Target, anthranilate 1,2-dioxygenase from Alcaligenaceae (possibly a single domain): MQTTIRTSSSPAVGEDVQAAIGRLMADYAHALDDDDLESWPDFFTDDGSYRLTTRENVAAGLPVGIIHCEGRGMLRDRVAALRTANIFEPHCYTHVLGPSRIAVVGDGSWRVRSNFSVYRTFETGESRLYGVGKYLDIVHAQGDGPRLRERVVVLDSRCVDVLTVIPL

Starting minibinder, 76 residues: MTKLERLAKLMKRIAGGNKKLIEVVDRLVDYYRENGKPDYQLLIQIFANAYEQSYGKRISQENLQELLKVRNEPDN

Computed backbone of the complex, before any changes:
């Protein structure tokens, strides 16, 4: 009998987990697209982290990012600063998400990898690619549903790497 | 001059009399004076985005590098 090797995925319970993670990803994207930035920190665990970086930085092993928030407090601080400075009419943003690949990490956590793109639409009606890349997430079970313990946004494009203001 | 004040002065020079951009800078300065240590990366990101909204074109790489240089200075 072969030594049992734990797989990276769970069996039948995994469908409920897949659905719950799918709802988390969709609700996150809709909240940002609806300009509901105040809800953004609530998608994370209390100690959750958010980092936006580039494929170049990841390939070089650089730990820094264009955006780096550790804990809900820093996420809330970012939103407060954005709201304080916002004297322009909001642009329209649209997330388009690919399907997620989910692997079990253990202790109520999952590693989740997803493709994404975000388009920004100007007052002229022109839509342009705002960001495209991967979400590299750690999702953790909470009593009322899963939350992000970590989101690393890895941009494939350099066109908005310093100028990205709205969280992706 | 504090680092926040040096960054704000440079941003206002780049804004070149653009009243909306100057208002953005003033709001951020007031916010961080009340709310602790500034997030200089976020300040630059907000200003650069406001610049693009106001002029319909991105801030020049030269001006962006000047802002990043101030961000990298020691705090005081």
């Amino acid at each position: 009998m072969q030594t049992t090797i734990r797989t990276s995925s769970s069996p039948a319970v995994g469908e409920d987990v897949q659905a719950a993670i799918g709802r988390l990803m969709a609700d996150y994207a809709h909240a940002l697209d609806d300009d509901d930035l105040e809800s953004w920190p609530d998608f994370f665990t209390d100690d959750g982290s958010y980092r936006l970086t580039t494929r170049e930085n990841v390939a070089a092993g650089l730990p820094v990012g264009i955006i780096h928030c550790e804990g809900r407090g820093m996420l809330r601080d970012r939103v407060a600063a954005l709201r304080t400075a916002n004297i322009f009419e909001p642009h329209c943003y649209t997330h388009v998400l690919g399907p997620s690949r989910i692997a079990v990490v253990g202790d109520g956590s999952w590693r989740v990898r997803s493709n994404f793109s975000v388009y920004r639409t100007f007052e002229t009606g022109e839509s342009r690619l705002y960001g495209v890349g991967k979400y590299l997430d750690i999702v953790h079970a909470q009593g009322d549903g899963p939350r992000l313990r970590e989101r690393v946004v890895v941009l494939d494009s350099r066109c908005v790497d310093v100028l990205t203001v709205i969280p992706l | 001059m504090t680092k926040l004040e040096r960054l704000a002065k440079l941003m206002k020079r780049i804004a070149g009399g653009n009243k909306k951009l100057i208002e953005v800078v003033d709001r951020l300065v007031d916010y961080y004076r009340e709310n602790g240590k500034p997030d200089y990366q976020l300040l630059i990101q907000i200003f650069a985005n406001a610049y693009e909204q106001s002029y319909g074109k991105r801030i020049s790489q030269e001006n962006l590098q000047e802002l990043l240089k101030v961000r990298n200075e020691p705090d005081n």

The site on the target comprised a helical face from Met74 to Ala85, the following loop around Ile87, a strand at Ile66, and a loop from Asp161 to Val165. The binder met it mainly through helices 2 and 3. All structures and binding effects here were predicted by a model, and experiments might show something different.

## Variant 1: p.Tyr31Val

Binder Tyr31, in helix 2, lay against target Ala80, Ala81 and Thr84. Replacing it with valine ranked lower than the start, and the complex could not be placed reliably. In this background, the smaller side chain may have left too little packing against the target helix.

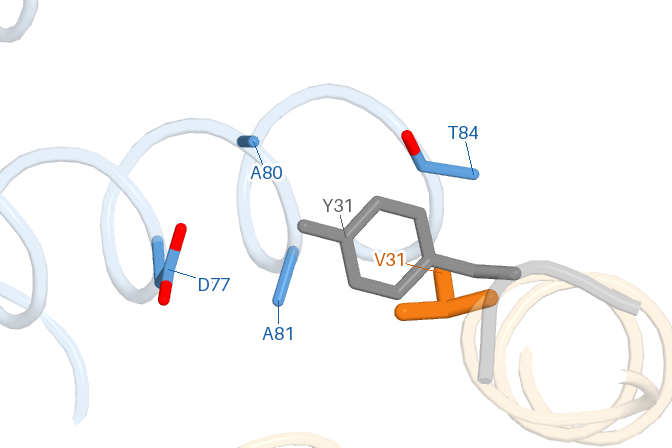
Binder p.Tyr31Val, old side chain gray and new orange, with target Asp77, Ala80, Ala81 and Thr84 in blue. Only one of the repeated predictions is pictured each time, with dashes for its possible hydrogen bonds; the text goes by what most predictions agree on, which may be fewer bonds.

## Variant 2: p.Leu28Phe

Also in helix 2, binder Leu28 touched target Ala85. Phenylalanine was predicted to weaken binding. The ring still reached Ala85, but contacts shifted elsewhere, with binder Ile46 trading target Ala81 for Val165. Its bulk may have altered how the helices sat.

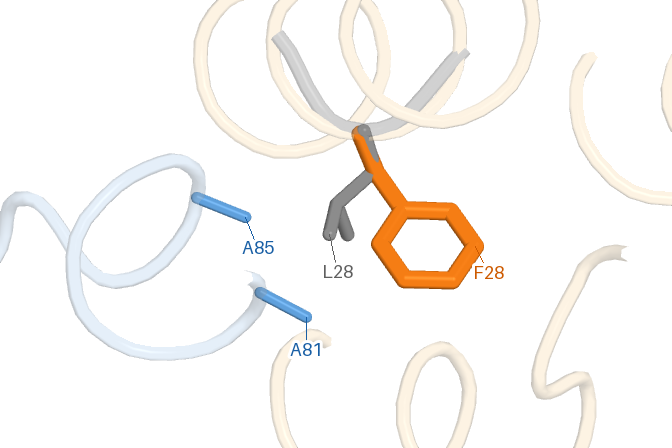
Binder p.Leu28Phe with target Ala81 and Ala85.

## Variant 3: p.Asn49Val

Binder Asn49, in helix 3, hydrogen-bonded to target Arg120 and touched Val165. The valine variant ranked higher and became the running best. Val49 gave up the hydrogen bond and nestled among target Ile87, Leu163 and Val165, while binder Ile46 also reached Ile87. A nonpolar side chain probably suited this greasy patch better than an amide, which is costly to strip of water.

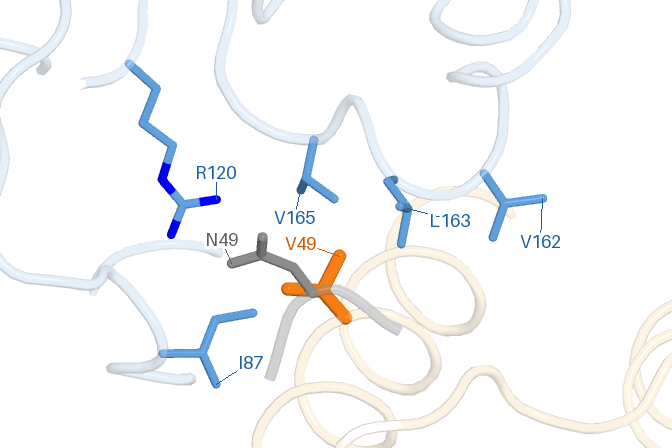
Binder p.Asn49Val with target Ile87, Arg120, Leu163 and Val165.

## Variant 4: p.Tyr32Phe and p.Gln53His

Binder Tyr32, in helix 2, grazed target Ala81, while binder Gln53, in helix 3, hydrogen-bonded to target Glu89 and the Ile87 backbone. The pair scored below the running best. Phe32 still grazed Ala81; His53 kept the backbone bond and met target Phe88 but lost Glu89. That loss may have mattered, although neither mutation was tested alone.

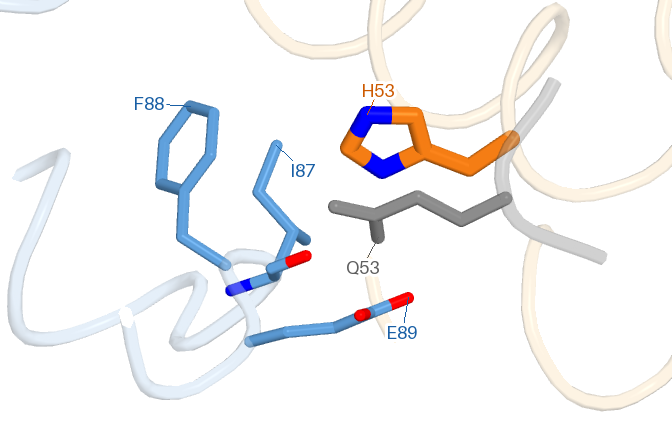
Binder p.Gln53His with target Ile87, Phe88 and Glu89.

## Variant 5: p.Tyr32Met

Here binder Tyr32, with its marginal contact to target Ala81, changed alone. Predicted binding was reduced. Met32 found no lasting partner, and binder Arg58 left target Leu163. The aromatic ring may have helped support the binder's shape, but the contacts offered little explanation.

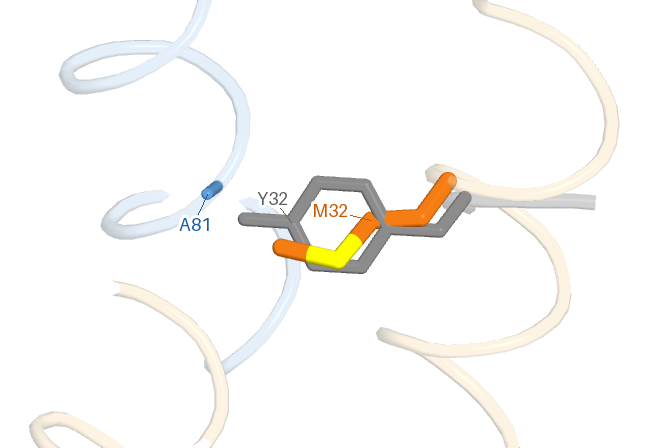
Binder p.Tyr32Met with target Ala81.

## Variant 6: p.Ala48Ser

In helix 3, binder Ala48 only brushed target Val162. Serine left predicted binding essentially unchanged and was not kept. It rested more fully against Val162, but a polar hydroxyl presumably gained little from a hydrocarbon neighbour.

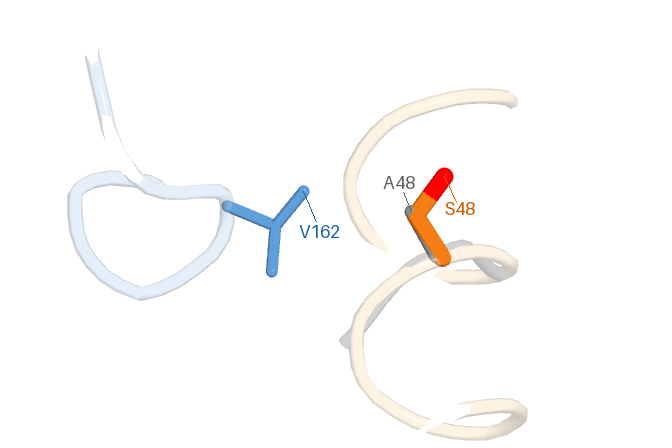
Binder p.Ala48Ser with target Val162.

## Variant 7: p.Leu42Ala

Binder Leu42, in helix 3, leaned on target Arg78. Trimming it to alanine was predicted to strengthen binding, and this mutation joined p.Asn49Val in the running best. Ala42 hardly reached Arg78, but binder Tyr31 gained a hydrogen bond to target Asp77. Less bulk may have let the helices settle better, even though binder Asp39 now sat near the similarly charged Asp77.

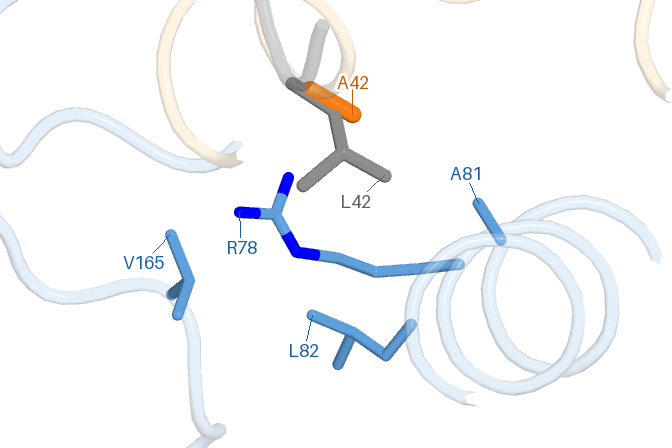
Binder p.Leu42Ala with target Arg78, Ala81, Leu82 and Val165.

## Variant 8: p.Asp39Ser

Asp39, in a binder loop, held its negative charge close to target Asp77. The neutral serine variant ranked far lower, with no dependable binding arrangement. The apparent repulsion did not explain this; the aspartate may have been attracted to nearby target Arg78, or may have stabilized the start of helix 3.

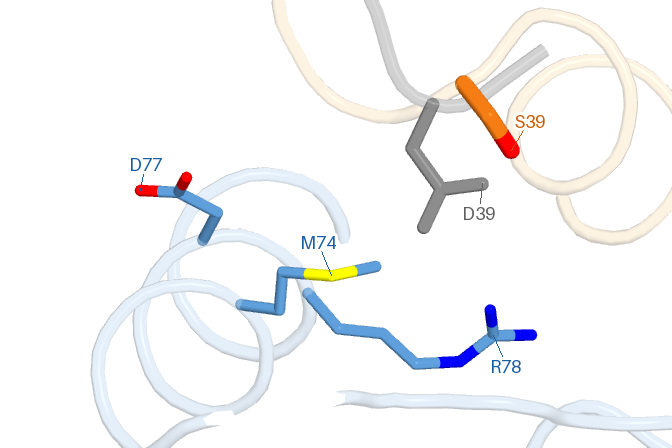
Binder p.Asp39Ser with target Met74, Asp77 and Arg78.

## Variant 9: p.Gln41Glu

From helix 3, binder Gln41 hydrogen-bonded to the backbone of target Ile66. Glutamate scored about level with the running best and was set aside. It made no persistent target contact, suggesting that this hydrogen bond contributed little overall.

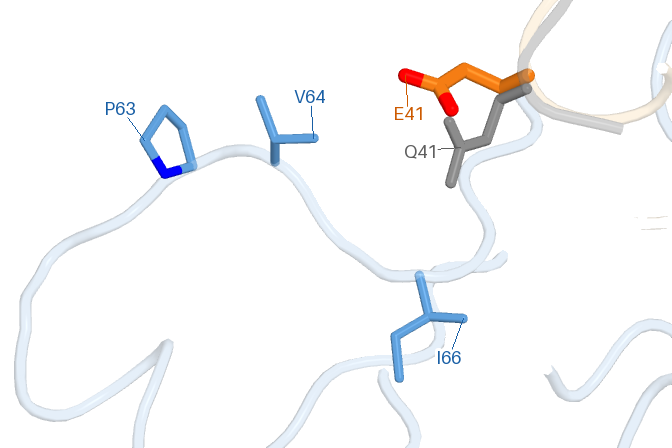
Binder p.Gln41Glu with target Pro63, Val64 and Ile66.

## Variant 10: p.Leu28Tyr and p.Tyr31Glu

Binder Leu28 now touched target Ala81 and Ala85, while binder Tyr31 bonded to target Asp77 and covered Ala80, Ala81 and Thr84. Together the mutations greatly reduced predicted binding, and the docking became uncertain. Crowding by Tyr28 and repulsion between Glu31 and Asp77 were both plausible causes, but could not be separated.

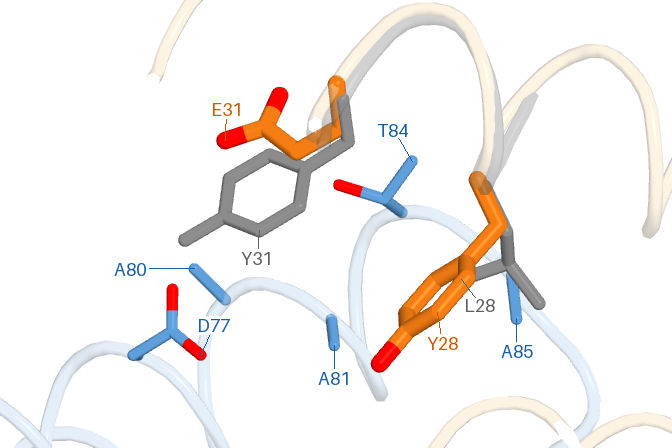
Binder p.Leu28Tyr and p.Tyr31Glu, overlaid on the earlier pose, with target Asp77, Ala81 and Ala85.

## Variant 11: p.Arg71Met

Binder Arg71, in helix 4, had no regular partner on the target. Methionine ranked about the same and was not carried forward. It found no partner either, as expected for a position outside the interface.

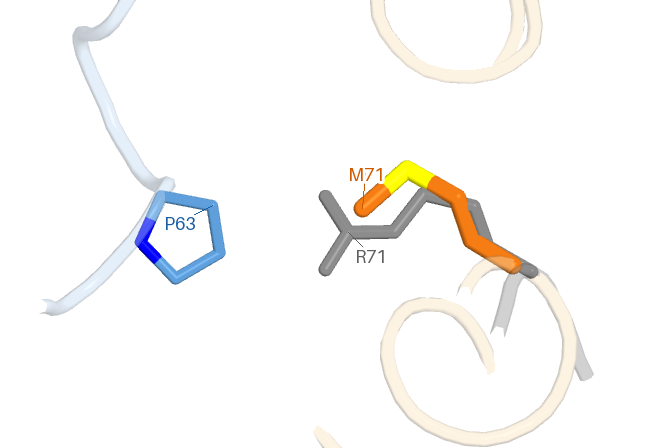
Binder p.Arg71Met with target Pro63.

## Variant 12: p.Tyr31Asn

The ring of binder Tyr31 spanned target Asp77, Ala80, Ala81 and Thr84. Asparagine scored far below the running best. It merely skimmed those residues, and binder Arg27 lost its bond to the target Ala85 backbone. A short polar amide was probably a poor match for the alanine methyl groups.

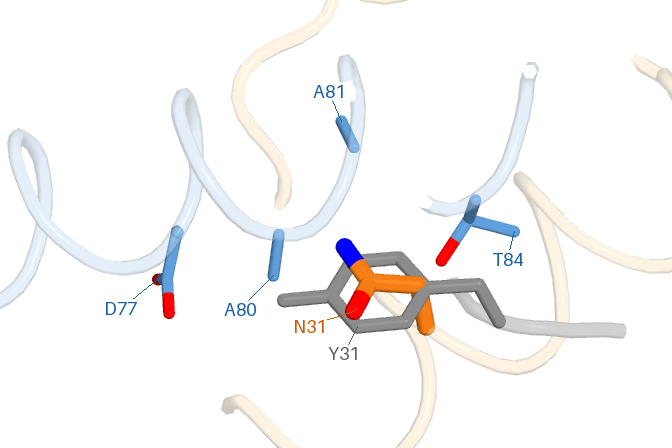
Binder p.Tyr31Asn with target Asp77, Ala80, Ala81 and Thr84.

## Variant 13: p.Leu28Met

Binder Leu28 sat against target Ala81 and Ala85. With methionine, the design ranked lower. Met28 kept both partners and added target Thr84, but binder Tyr31 lost its hold on target Asp77. The longer chain may have displaced its neighbours, outweighing its own added contact.

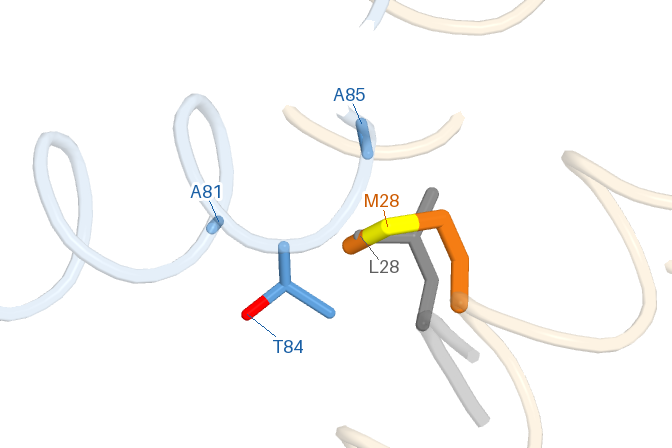
Binder p.Leu28Met with target Ala81, Thr84 and Ala85.

## Variant 14: p.Tyr31Phe and p.Ala48Pro

Binder Tyr31 hydrogen-bonded to target Asp77, and binder Ala48 now lightly touched target Leu163. The combination was predicted to weaken binding. Phe31 retained only target Ala80 and Ala81, while Pro48 pressed against Leu163. Either the missing hydroxyl or proline's tendency to disrupt a helix could have been responsible.

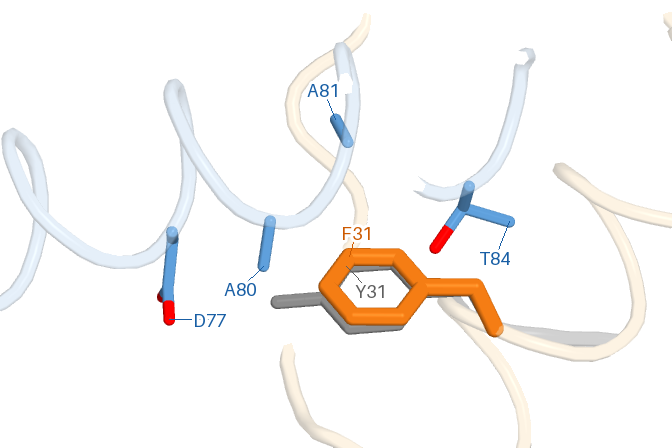
Binder p.Tyr31Phe with target Asp77, Ala80, Ala81 and Thr84.

## Variant 15: p.Arg27Trp

Binder Arg27, in helix 2, hydrogen-bonded to the backbone of target Thr84 and Ala85. Predicted binding was sharply reduced with tryptophan, and no trustworthy complex emerged. Arginine probably suited the exposed carbonyls at the end of the target helix in a way that a rigid, neutral ring could not.

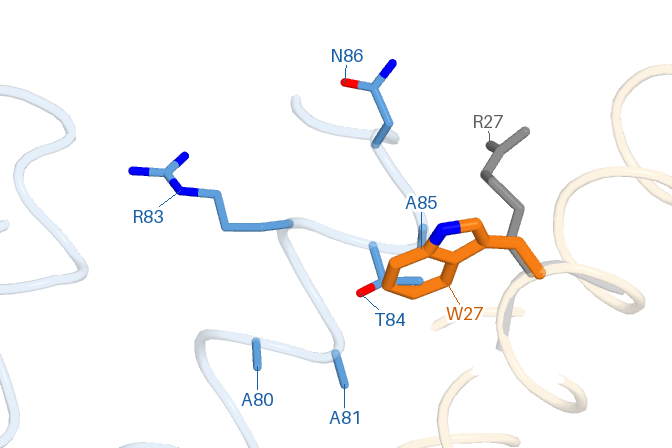
Binder p.Arg27Trp, overlaid on the earlier pose, with target Arg83, Thr84, Ala85 and Asn86.

## Variant 16: p.Ala50Phe

Binder Ala50, in helix 3, just reached target Ile87. Phenylalanine ranked much lower. The ring met target Ala85, whose bond to binder Arg27 disappeared, and binder Ile46 and Val49 both lost Ile87. It seemed to act as a wedge in a space suited to a small residue.

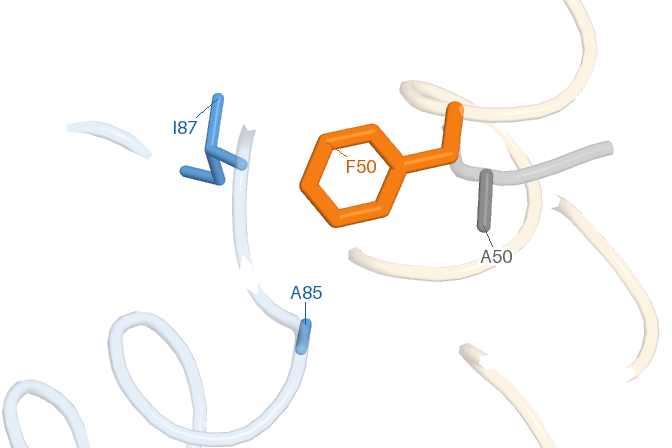
Binder p.Ala50Phe with target Ala85 and Ile87.

## Variant 17: p.Leu28Val and p.Gln41Tyr

Binder Leu28 contacted target Ala81 and Ala85, and binder Gln41 bonded to the target Ile66 backbone. Predicted binding was about unchanged, so the running best stood. Val28 kept only Ala85, Tyr41 lay on target Ile66 and Ile67, and binder Asp39 formed a salt bridge with target Arg78. Gains and losses may have cancelled, or both mutations may have been neutral.

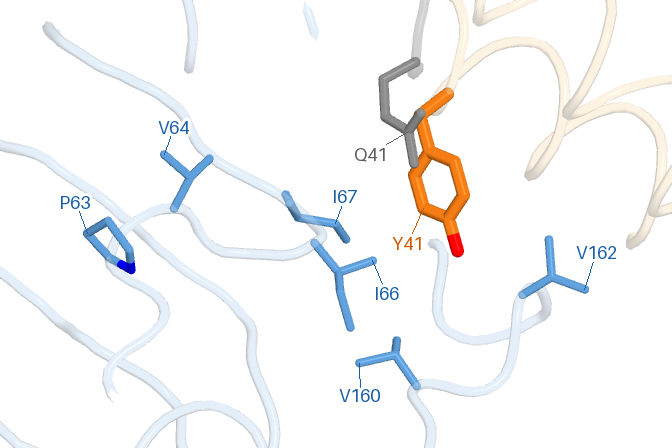
Binder p.Gln41Tyr with target Ile66, Ile67 and Val162.

## Variant 18: p.Tyr31Val and p.Leu64Phe

Binder Tyr31 still covered the target helix from Asp77 to Thr84, whereas binder Leu64, in helix 4, had no stable target contact. This variant scored above the running best, and both mutations were kept. Val31 touched target Asp77, Ala80 and Ala81, and Phe64 reached target Leu163. Binder Tyr32 also settled onto Asp77 and Ala81, perhaps compensating for the lost ring.

Valine at position 31 had ranked lower in the starting design. The difference could have come from Phe64, from the earlier mutations at 42 and 49, or from their combination.

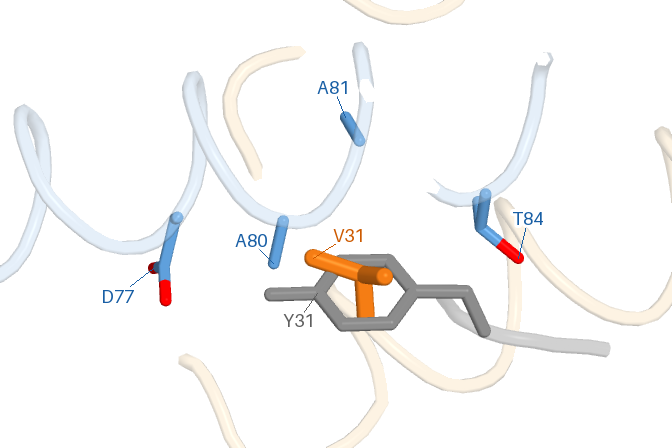
Binder p.Tyr31Val with target Asp77, Ala80, Ala81 and Thr84.

## The resulting design

Variant 18 was the overall best, carrying p.Tyr31Val, p.Leu42Ala, p.Asn49Val and p.Leu64Phe. It ranked far higher than the start, with a confidently modelled interface.

Final sequence: MTKLERLAKLMKRIAGGNKKLIEVVDRLVDVYRENGKPDYQALIQIFAVAYEQSYGKRISQENFQELLKVRNEPDN

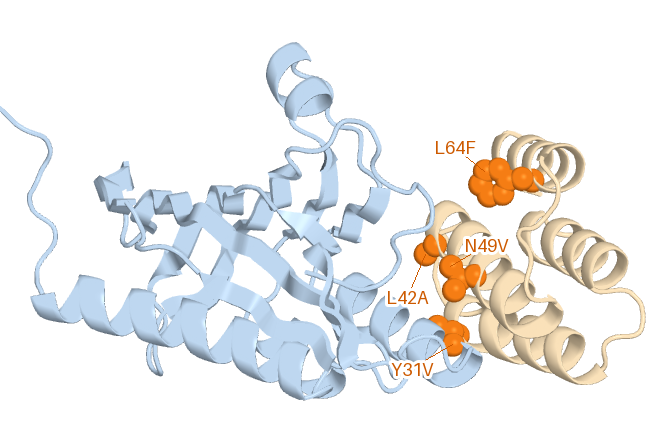
The final complex, target pale blue and binder pale orange, with side chains that differ from the start as orange spheres.

## What the target wanted

The predictions favored compact nonpolar side chains on two patches. Binder Ile46 and Val49 covered target Ile87 and Val165, with binder Ala48, Val49 and Phe64 around target Leu163. On the alanine-rich target helix, binder position 28 suited leucine, with valine tolerated in a paired change. Position 31 suited tyrosine or, in the final context, valine, beside a retained Tyr32.

Around this core, the predictions favored keeping binder Arg27 by the end of the target helix and Asp39, which finally paired with target Arg78. Alanine was preferred at binder positions 42 and 50, while 41 and 71 tolerated the changes tried. The predictions argued against longer or aromatic side chains at 28, small polar ones at 31, and large rings at 27 or 50.